Minibinder design against a sigma-54 factor interaction domain-containing protein

The binder covers a mostly helical surface on a sigma-54 factor interaction domain-containing protein from a Gemmatimonadota bacterium. Two helical stretches and the loops that follow them present a patch of nonpolar side chains bordered by charged ones.

Target sequence: MPPLRDRREDVPLLVQHFSVLFGQEMGMDPPAWTDPAMAVLQAYHFPGNIRELKNIVERALIESAGEEMEPEHLHLRTARTPPDDTAAAKGRRHPSDGVQGRPHRGRR

Starting design, an 86-residue minibinder: NDEEFARFLLREFKKAGFPERFRRFFRRMLERWRDTGLSPEFYREFRREARELVRKVRGADPRDKRRVYKDFMYRMYKAFKRFRRQ

A model of the two together, with the target as the first chain:
């Protein structure tokens, strides 16, 4: 089963599925999702995969309290802490020509 | 038993400036959870979390109150799912 980051097209469908499911469990009508909120989810990497998406939707329904979903209702993990080398801001890696065989050199 | 405490929390939410829509949502959730059948484990967790909530809000910066309430709501929902199983 591929990770969500490799099937981003499925994210909106899964979000609607979870919204309906959890809305029924909470006894509320699931709110509509704004395009900005959906775009944030589609750009996210989901390190916890489907379980993380499910938890994000559950929390967003609580955070919105039945209002339209906005990006502020989404609690996303920071993918990682920024390393000190970002303070150097030396283009610690710049995309040369997108050769991605090894996660290593040129795109490092 | 815990309905009185839930009403107390609803009044505290109002004092903290939470809008009517949020308070109505919380009330609907409690009614739904009660109708589903709640375990003694849930009520113990609810009381513990509710007391921590009151302490945190009374000592909290006003701008932090909304985050504290939203975290409480989320934790209670997760506890409900965890302890409602038959």
């Amino acid at each position: 089963m591929p990770p969500l980051r490799d099937r981003r097209e499925d994210v909106p469908l899964l979000v609607q599925h979870f919204s309906v499911l959890f809305g029924q469990e909470m006894g509320m009508d699931p709110p509509a999702w704004t395009d900005p909120a959906m775009a944030v989810l589609q750009a996210y990497h989901f390190p916890g995969n489907i379980r993380e998406l499910k938890n994000i939707v559950e929390r967003a329904l609580i955070e919105s309290a039945g209002e339209e979903m906005e990006p502020e209702h989404l609690h996303l993990r920071t993918a990682r802490t920024p390393p000190d080398d970002t303070a150097a801001a030396k283009g610690r890696r710049h995309p040369s020509d997108g050769v991605q065989g090894r996660p290593h050199r040129g795109r490092r | 038993n815990d309905e009185e405490f839930a009403r107390f929390l609803l009044r505290e939410f109002k004092k903290a400036g939470f809008p009517e829509r949020f308070r109505r949502f919380f009330r609907r959730m409690l009614e739904r959870w009660r109708d589903t059948g709640l375990s003694p484990e849930f009520y113990r967790e609810f009381r513990r979390e509710a007391r921590e909530l009151v302490r945190k809000v009374r000592g909290a910066d006003p701008r932090d109150k909304r985050r504290v309430y939203k975290d409480f709501m989320y934790r209670m929902y997760k506890a409900f799912k965890r302890f409602r199983r038959q």

The target's nonpolar patch comprises F22, M26, M28, I62 and A65, with E25, E58, R59, E63 and E67 around it. The binder meets this surface with helices 2 and 4. All structures here, and all judgments of whether a mutation strengthens, weakens or preserves binding, are computed rather than measured.

1. The first trial applies E52R/D64R/Y77F to the starting design. Binder E52 and D64 have no steady target contact, while Y77, on helix 4, hydrogen-bonds to target E25 and lies against M26, E58 and I62. The predicted change in binding is an increase, and the variant becomes the current lead. Neither new arginine engages the target, and F77 rests against target F22, E25, M26 and E58. Losing the hydroxyl may let the ring settle into the nonpolar patch, although the charge changes could also contribute.

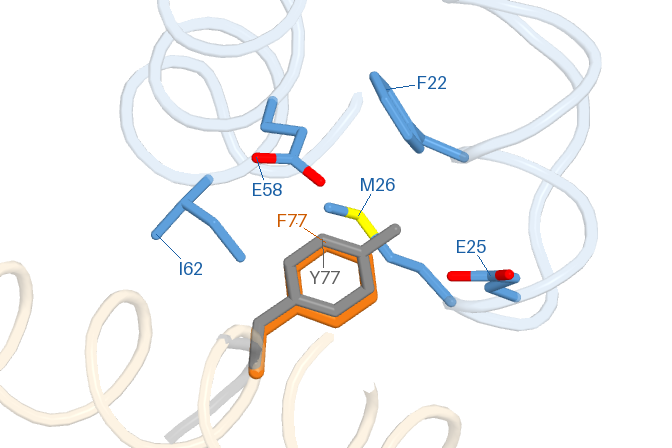
Y77F beside target F22, E25, M26, E58 and I62, with the old side chain in gray, the new one in orange and the target's residues in blue. Dashes in these pictures mark polar contacts in a single prediction; only those that persist from model to model count as bonds in the text.

2. R28W/D71N changes binder R28, which only grazes target M26, G27 and M28, and binder D71, which forms a salt bridge with target R59 near the like-charged E63. As far as binding goes, the pair is predicted to be highly detrimental. The variant cannot be placed on the target with confidence. Loss of the salt bridge and crowding by tryptophan are both plausible causes.

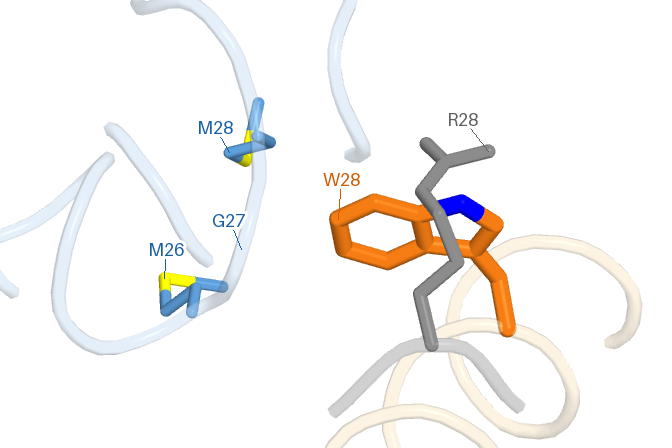
R28W with target M26, G27 and M28.

3. F25Y/F77Y adds a hydroxyl to two binder rings. F25, on helix 2, touches target M26, M28, I62 and A65, and F77 touches target F22, E25, M26 and E58. With both applied, binding is expected to be reduced. Y25 keeps only target M28, while Y77 hydrogen-bonds to target E25 and E58 but leaves F22. Binder R21 also loses its salt bridge to target E67. The new hydrogen bonds apparently do not repay the lost contacts.

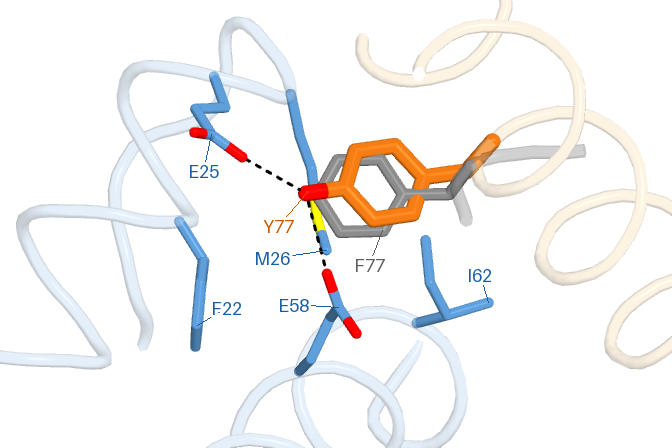
F77Y with target F22, E25, M26, E58 and I62.

4. Y74T/K78E alters helix 4, where Y74 lies across target E58, R59 and I62, and binder K78 hydrogen-bonds to target N55 and pairs with E58. Assessed computationally, the variant falls far short of the current lead. No reliable pose emerges. Threonine probably cannot cover the surface that the ring does, and glutamate would put a negative charge beside target E58.

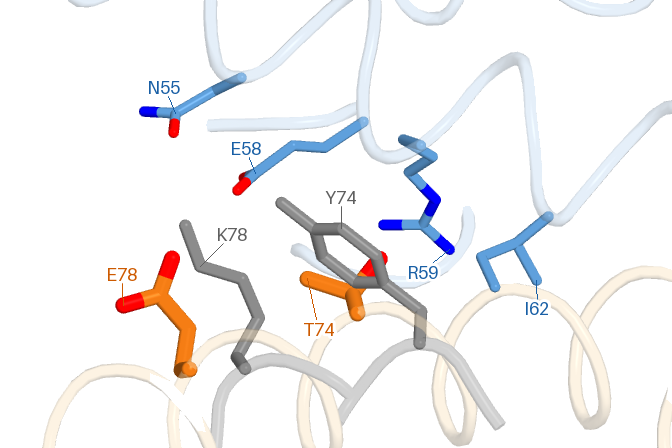
Y74T/K78E laid onto the earlier design's pose, with target N55, E58, R59 and I62.

5. R75D/K78Q replaces binder R75, which has no steady target contact, and K78, the partner of target N55 and E58. With these in place, the target is predicted to be engaged better than by the current lead, so both mutations are carried forward. D75 makes no steady contact, Q78 hydrogen-bonds to target E58, and binder M73 now reaches target I62. A neutral polar group seems sufficient at 78, but the contacts do not show which mutation brings the gain.

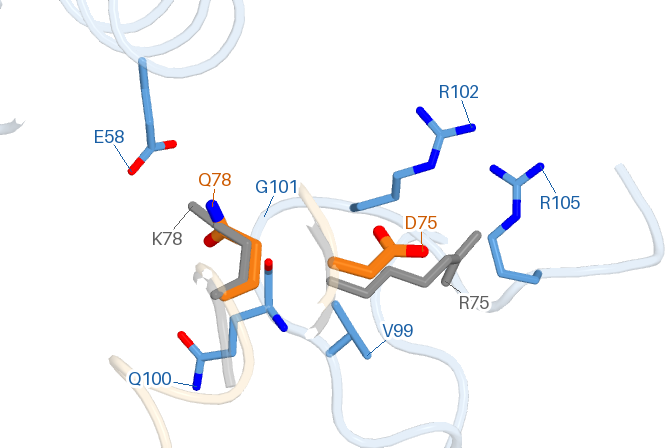
R75D/K78Q with target E58, V99, Q100, G101, R102 and R105.

6. F22I/R67K changes binder F22, which rests on target A65, and binder R67, which pairs with target E63 but sits near the positive R59. The computed change in binding is an increase, and this variant becomes the current lead. The pose shifts. I22 keeps target A65 and binder F26 joins it there, while binder F25 trades target I62 for target F22. K67 lacks the salt bridge, and binder M73 slips from target I62. The smaller side chain at 22 may let helix 2 seat more favorably, though its effect is not isolated.

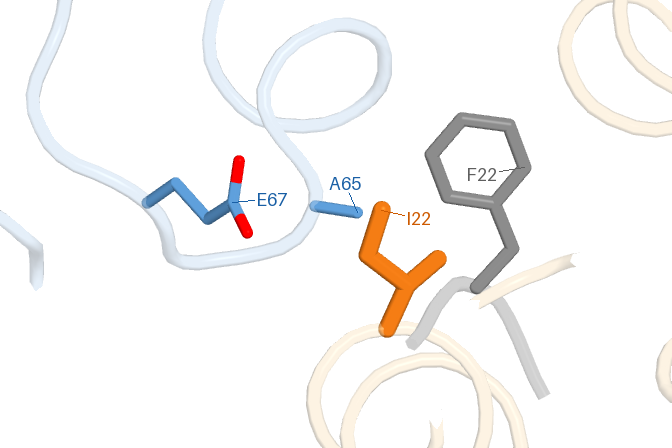
F22I with target A65 and E67.

7. K67R/R84K exchanges two basic binder residues: K67, near target R59, and R84, which forms a salt bridge with target E25. For binding, the pair is predicted to be roughly neutral, and the current lead stays. R67 regains the salt bridge to target E63, and K84 keeps the one to E25. Either basic residue seems workable at both positions, unless opposing effects cancel.

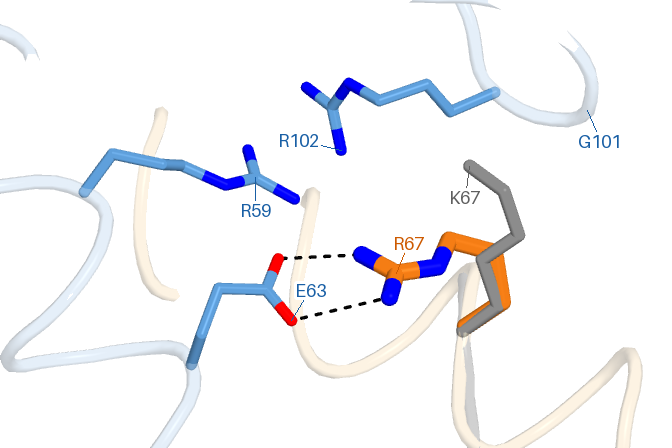
K67R with target R59, E63, G101 and R102.

8. K56E/K67R changes binder K56, on helix 3 with no steady target contact, and K67, next to target R59. With these applied, binding is expected to be greatly reduced. R67 again pairs with target E63, and E56 has no steady partner. Binder F25 and F77 both lose target F22, and binder F80 loses target M26. Since K67R is tolerated in trial 7, suspicion falls on K56E, perhaps acting through the binder's fold or overall charge.

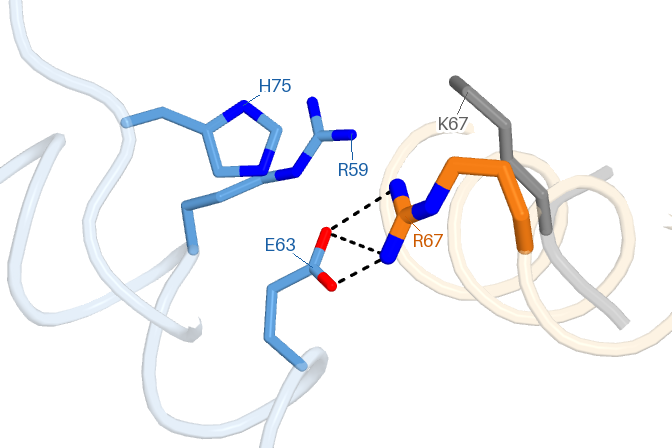
K67R with target R59, E63 and H75.

9. I22L/K56E combines the same helix 3 charge reversal with a change to binder I22, which touches target A65. On computed binding, the variant underperforms the current lead. L22 only brushes A65, binder F26 loses it, and binder F25 moves from target F22 and G66 to I62. E56 remains without a steady contact. Leucine may fit this loop less well, but the loss is smaller than in trial 8 and could come from K56E alone.

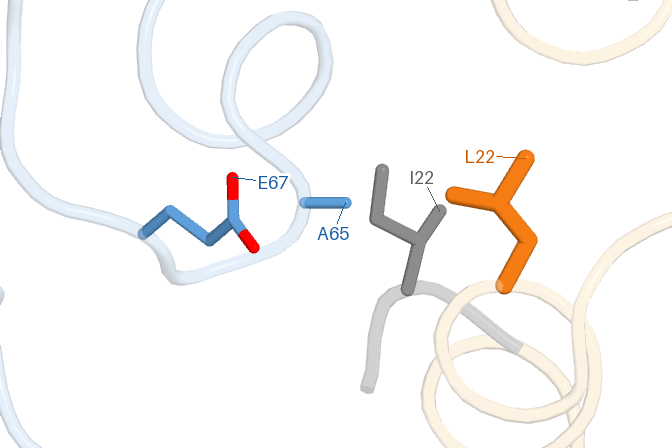
I22L with target A65 and E67.

10. F8R/K56E mutates binder F8, on helix 1, along with K56, neither of which steadily touches the target. With both in place, modelled engagement is far worse than for the current lead. The complex has no dependable pose. Replacing phenylalanine with a charged residue might disturb the binder's own packing, an effect that cannot be separated here from that of K56E.

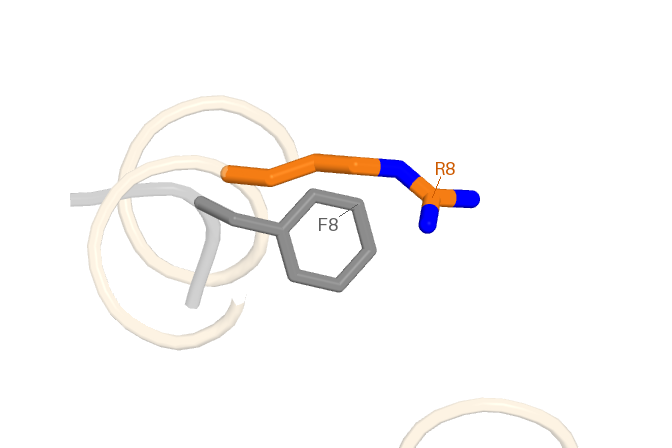
F8R, with no target residue close enough to be drawn.

11. Y74D/Q78P replaces the binder ring that covers target E58, R59 and I62, and the glutamine that hydrogen-bonds to E58. The predicted change in binding is a large decrease. The variant's position on the target is uncertain. Aspartate would remove the aromatic surface and bring a like charge toward target E58, while proline is likely to distort helix 4.

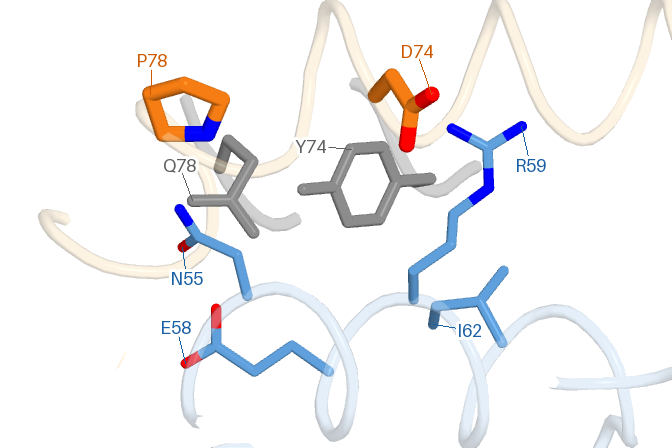
Y74D/Q78P laid onto the earlier design's pose, with target N55, E58, R59 and I62.

12. L53F/R84K changes binder L53, a helix 3 residue without steady target contact, and R84, the salt-bridge partner of target E25. Where binding is concerned, the pair is predicted to be very harmful. K84 hardly reaches E25, binder I22 and F26 lose target A65, and binder F25 loses target F22. F53 stays off the interface. Given that R84K is tolerated in trial 7, the larger ring may be displacing the binding helices from within.

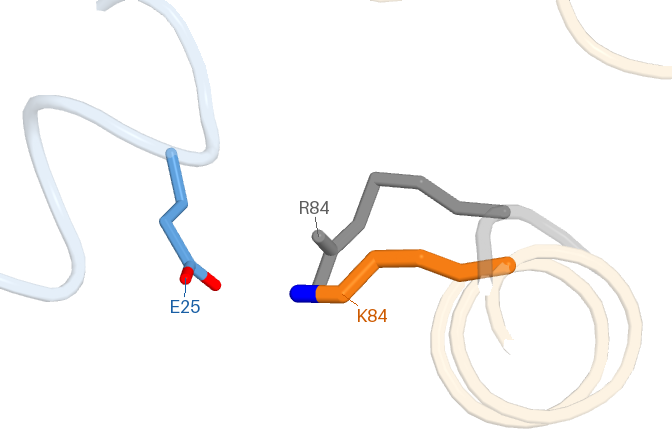
R84K with target E25.

13. V54R/K56E alters two helix 3 residues, neither in steady contact with the target. Once they are applied, binding is expected to be much weaker. The pose shifts and E56 touches target R102, outside the main site, while R54 finds no partner. Binder F25 leaves target F22, and binder M29 and R32 leave target M26. An indirect disturbance of helix 2 is plausible, though the contacts do not reveal its cause.

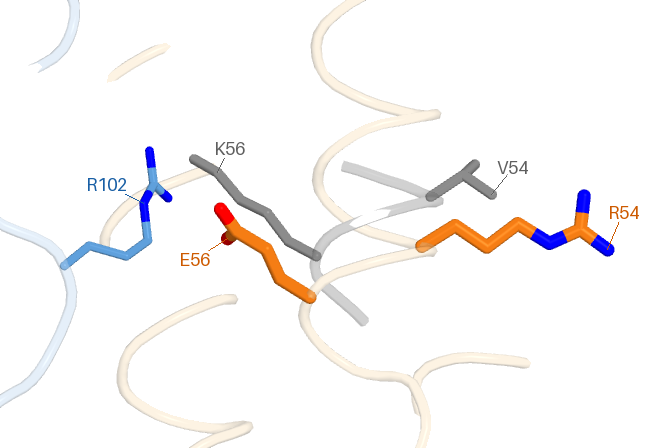
V54R/K56E with target R102.

14. Y74N/R82Q changes binder Y74, which spans target E58, R59 and I62, and R82, which has no steady target contact. In the computed comparison, the variant greatly underperforms the current lead. It adopts a different pose, with N74 against target M28 and Q82 still unengaged. Threonine, aspartate and asparagine at 74 all accompany large losses, suggesting that the ring anchors the pose, although each comes with a second mutation.

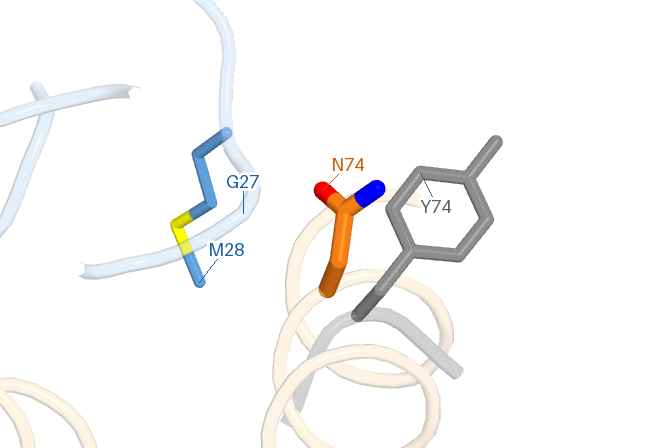
Y74N with target G27 and M28.

15. I22F/R82W restores phenylalanine in place of binder I22, which touches target A65, and puts tryptophan at the noncontacting binder R82. With these in place, the target is predicted to be held far less well than by the current lead. Binder F22 still meets A65 and W82 has no steady contact, but the pose shifts. Binder F25 moves from target F22 and G66 back to I62, and binder F26 loses target A65. This largely reverses the rearrangement of trial 6, supporting a preference for isoleucine at 22 without excluding a cost from W82.

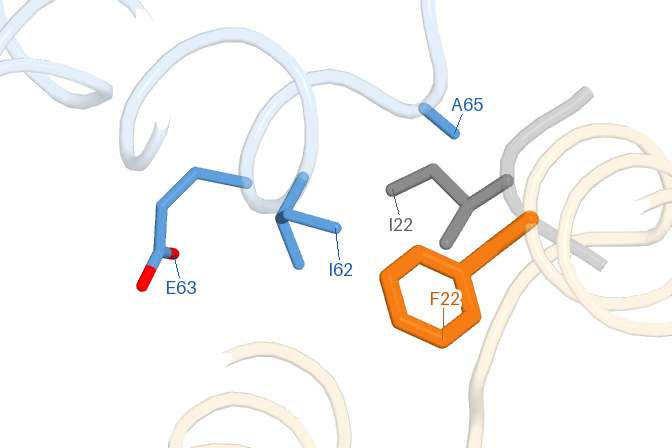
I22F with target I62, E63 and A65.

16. R21G/F77Y changes binder R21, which lies against target E67, and F77, which contacts target F22, M26 and E58. The computed change in binding is a steep decrease. G21 has no steady contact, and Y77 hydrogen-bonds to target E25 and leaves target F22, as in trial 3. Binder F25 loses target F22 and G66, and binder Q78 loses its bond to target E58. The hydroxyl may draw the ring out of position, and glycine may loosen helix 2.

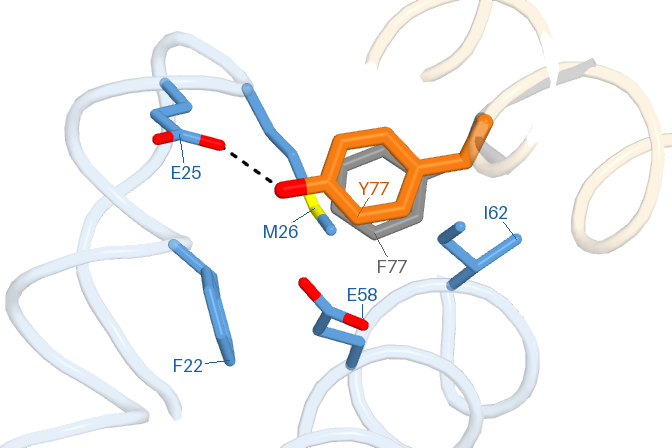
F77Y with target F22, E25, M26, E58 and I62.

17. M73I/Q78L replaces binder M73, in glancing contact with target I62, and Q78, which hydrogen-bonds to target E58. As far as binding goes, the pair is predicted to be detrimental. I73 settles against target I62, but L78 has no steady target contact. The added nonpolar contact probably fails to offset the loss of a polar partner for E58, and the branched isoleucine may also suit the helix less well.

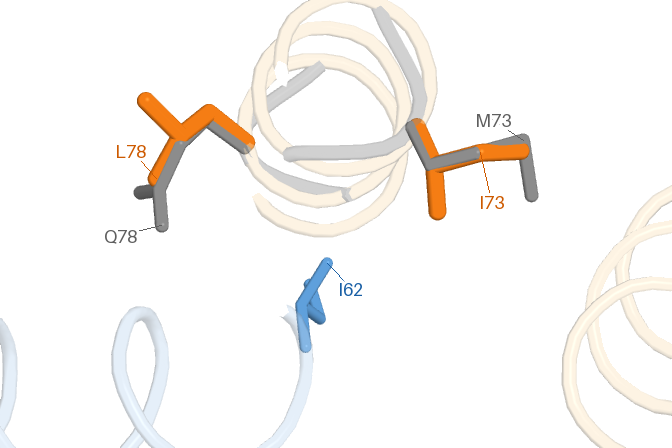
M73I/Q78L with target I62.

18. R32G/F80L changes two binder residues that touch target M26, with R32 also hydrogen-bonding to the backbone of target E25. With both applied, binding is expected to be sharply reduced. No trustworthy pose is found. Glycine removes the hydrogen-bonding side chain and leucine offers less surface than phenylalanine, so together they probably uncover target M26.

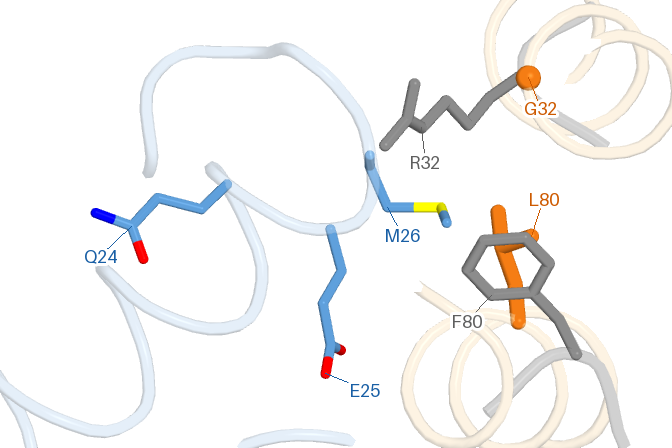
R32G/F80L laid onto the earlier design's pose, with target Q24, E25 and M26.

The best design overall comes from trial 6. It carries F22I/E52R/D64R/R67K/R75D/Y77F/K78Q and is predicted to bind far better than the starting design, with a confidently modelled interface.

Final sequence: NDEEFARFLLREFKKAGFPERIRRFFRRMLERWRDTGLSPEFYREFRREARRLVRKVRGADPRRKRKVYKDFMYDMFQAFKRFRRQ

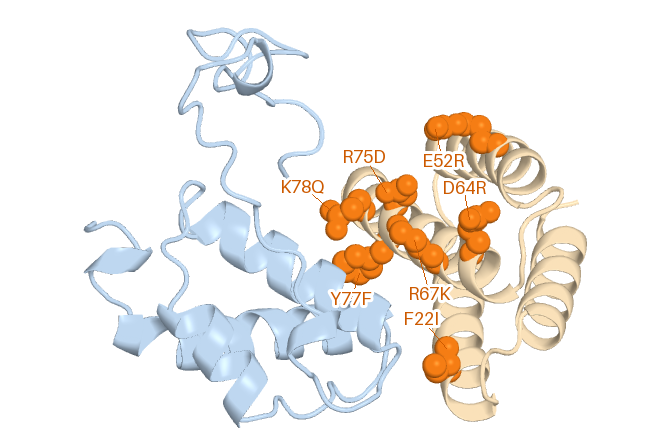
The whole final complex, with the target in pale blue, the binder in pale orange and the side chains that differ from the start as orange spheres.

Because the mutations come in groups, preferences at single positions remain inferences. The predictions favor an aromatic center on the binder: Y74 across target E58, R59 and I62, and phenylalanine rather than tyrosine at 25 and 77, both reaching target F22. They favor isoleucine at binder position 22, which shares target A65 with binder F26, and keeping binder M29, R32 and F80 over target M26. At the rim they favor polar partners for the target's charges: binder D71 for R59, binder Q78 and K81 for E58, and a basic residue at binder position 84 for E25.

The predictions argue against small polar residues at binder position 74, against glutamate, leucine or proline at 78, and against glycine at 21 or 32. They also call for care away from the interface, since every variant with K56E, arginine at 8 or 54, or phenylalanine at 53 is predicted to bind less well.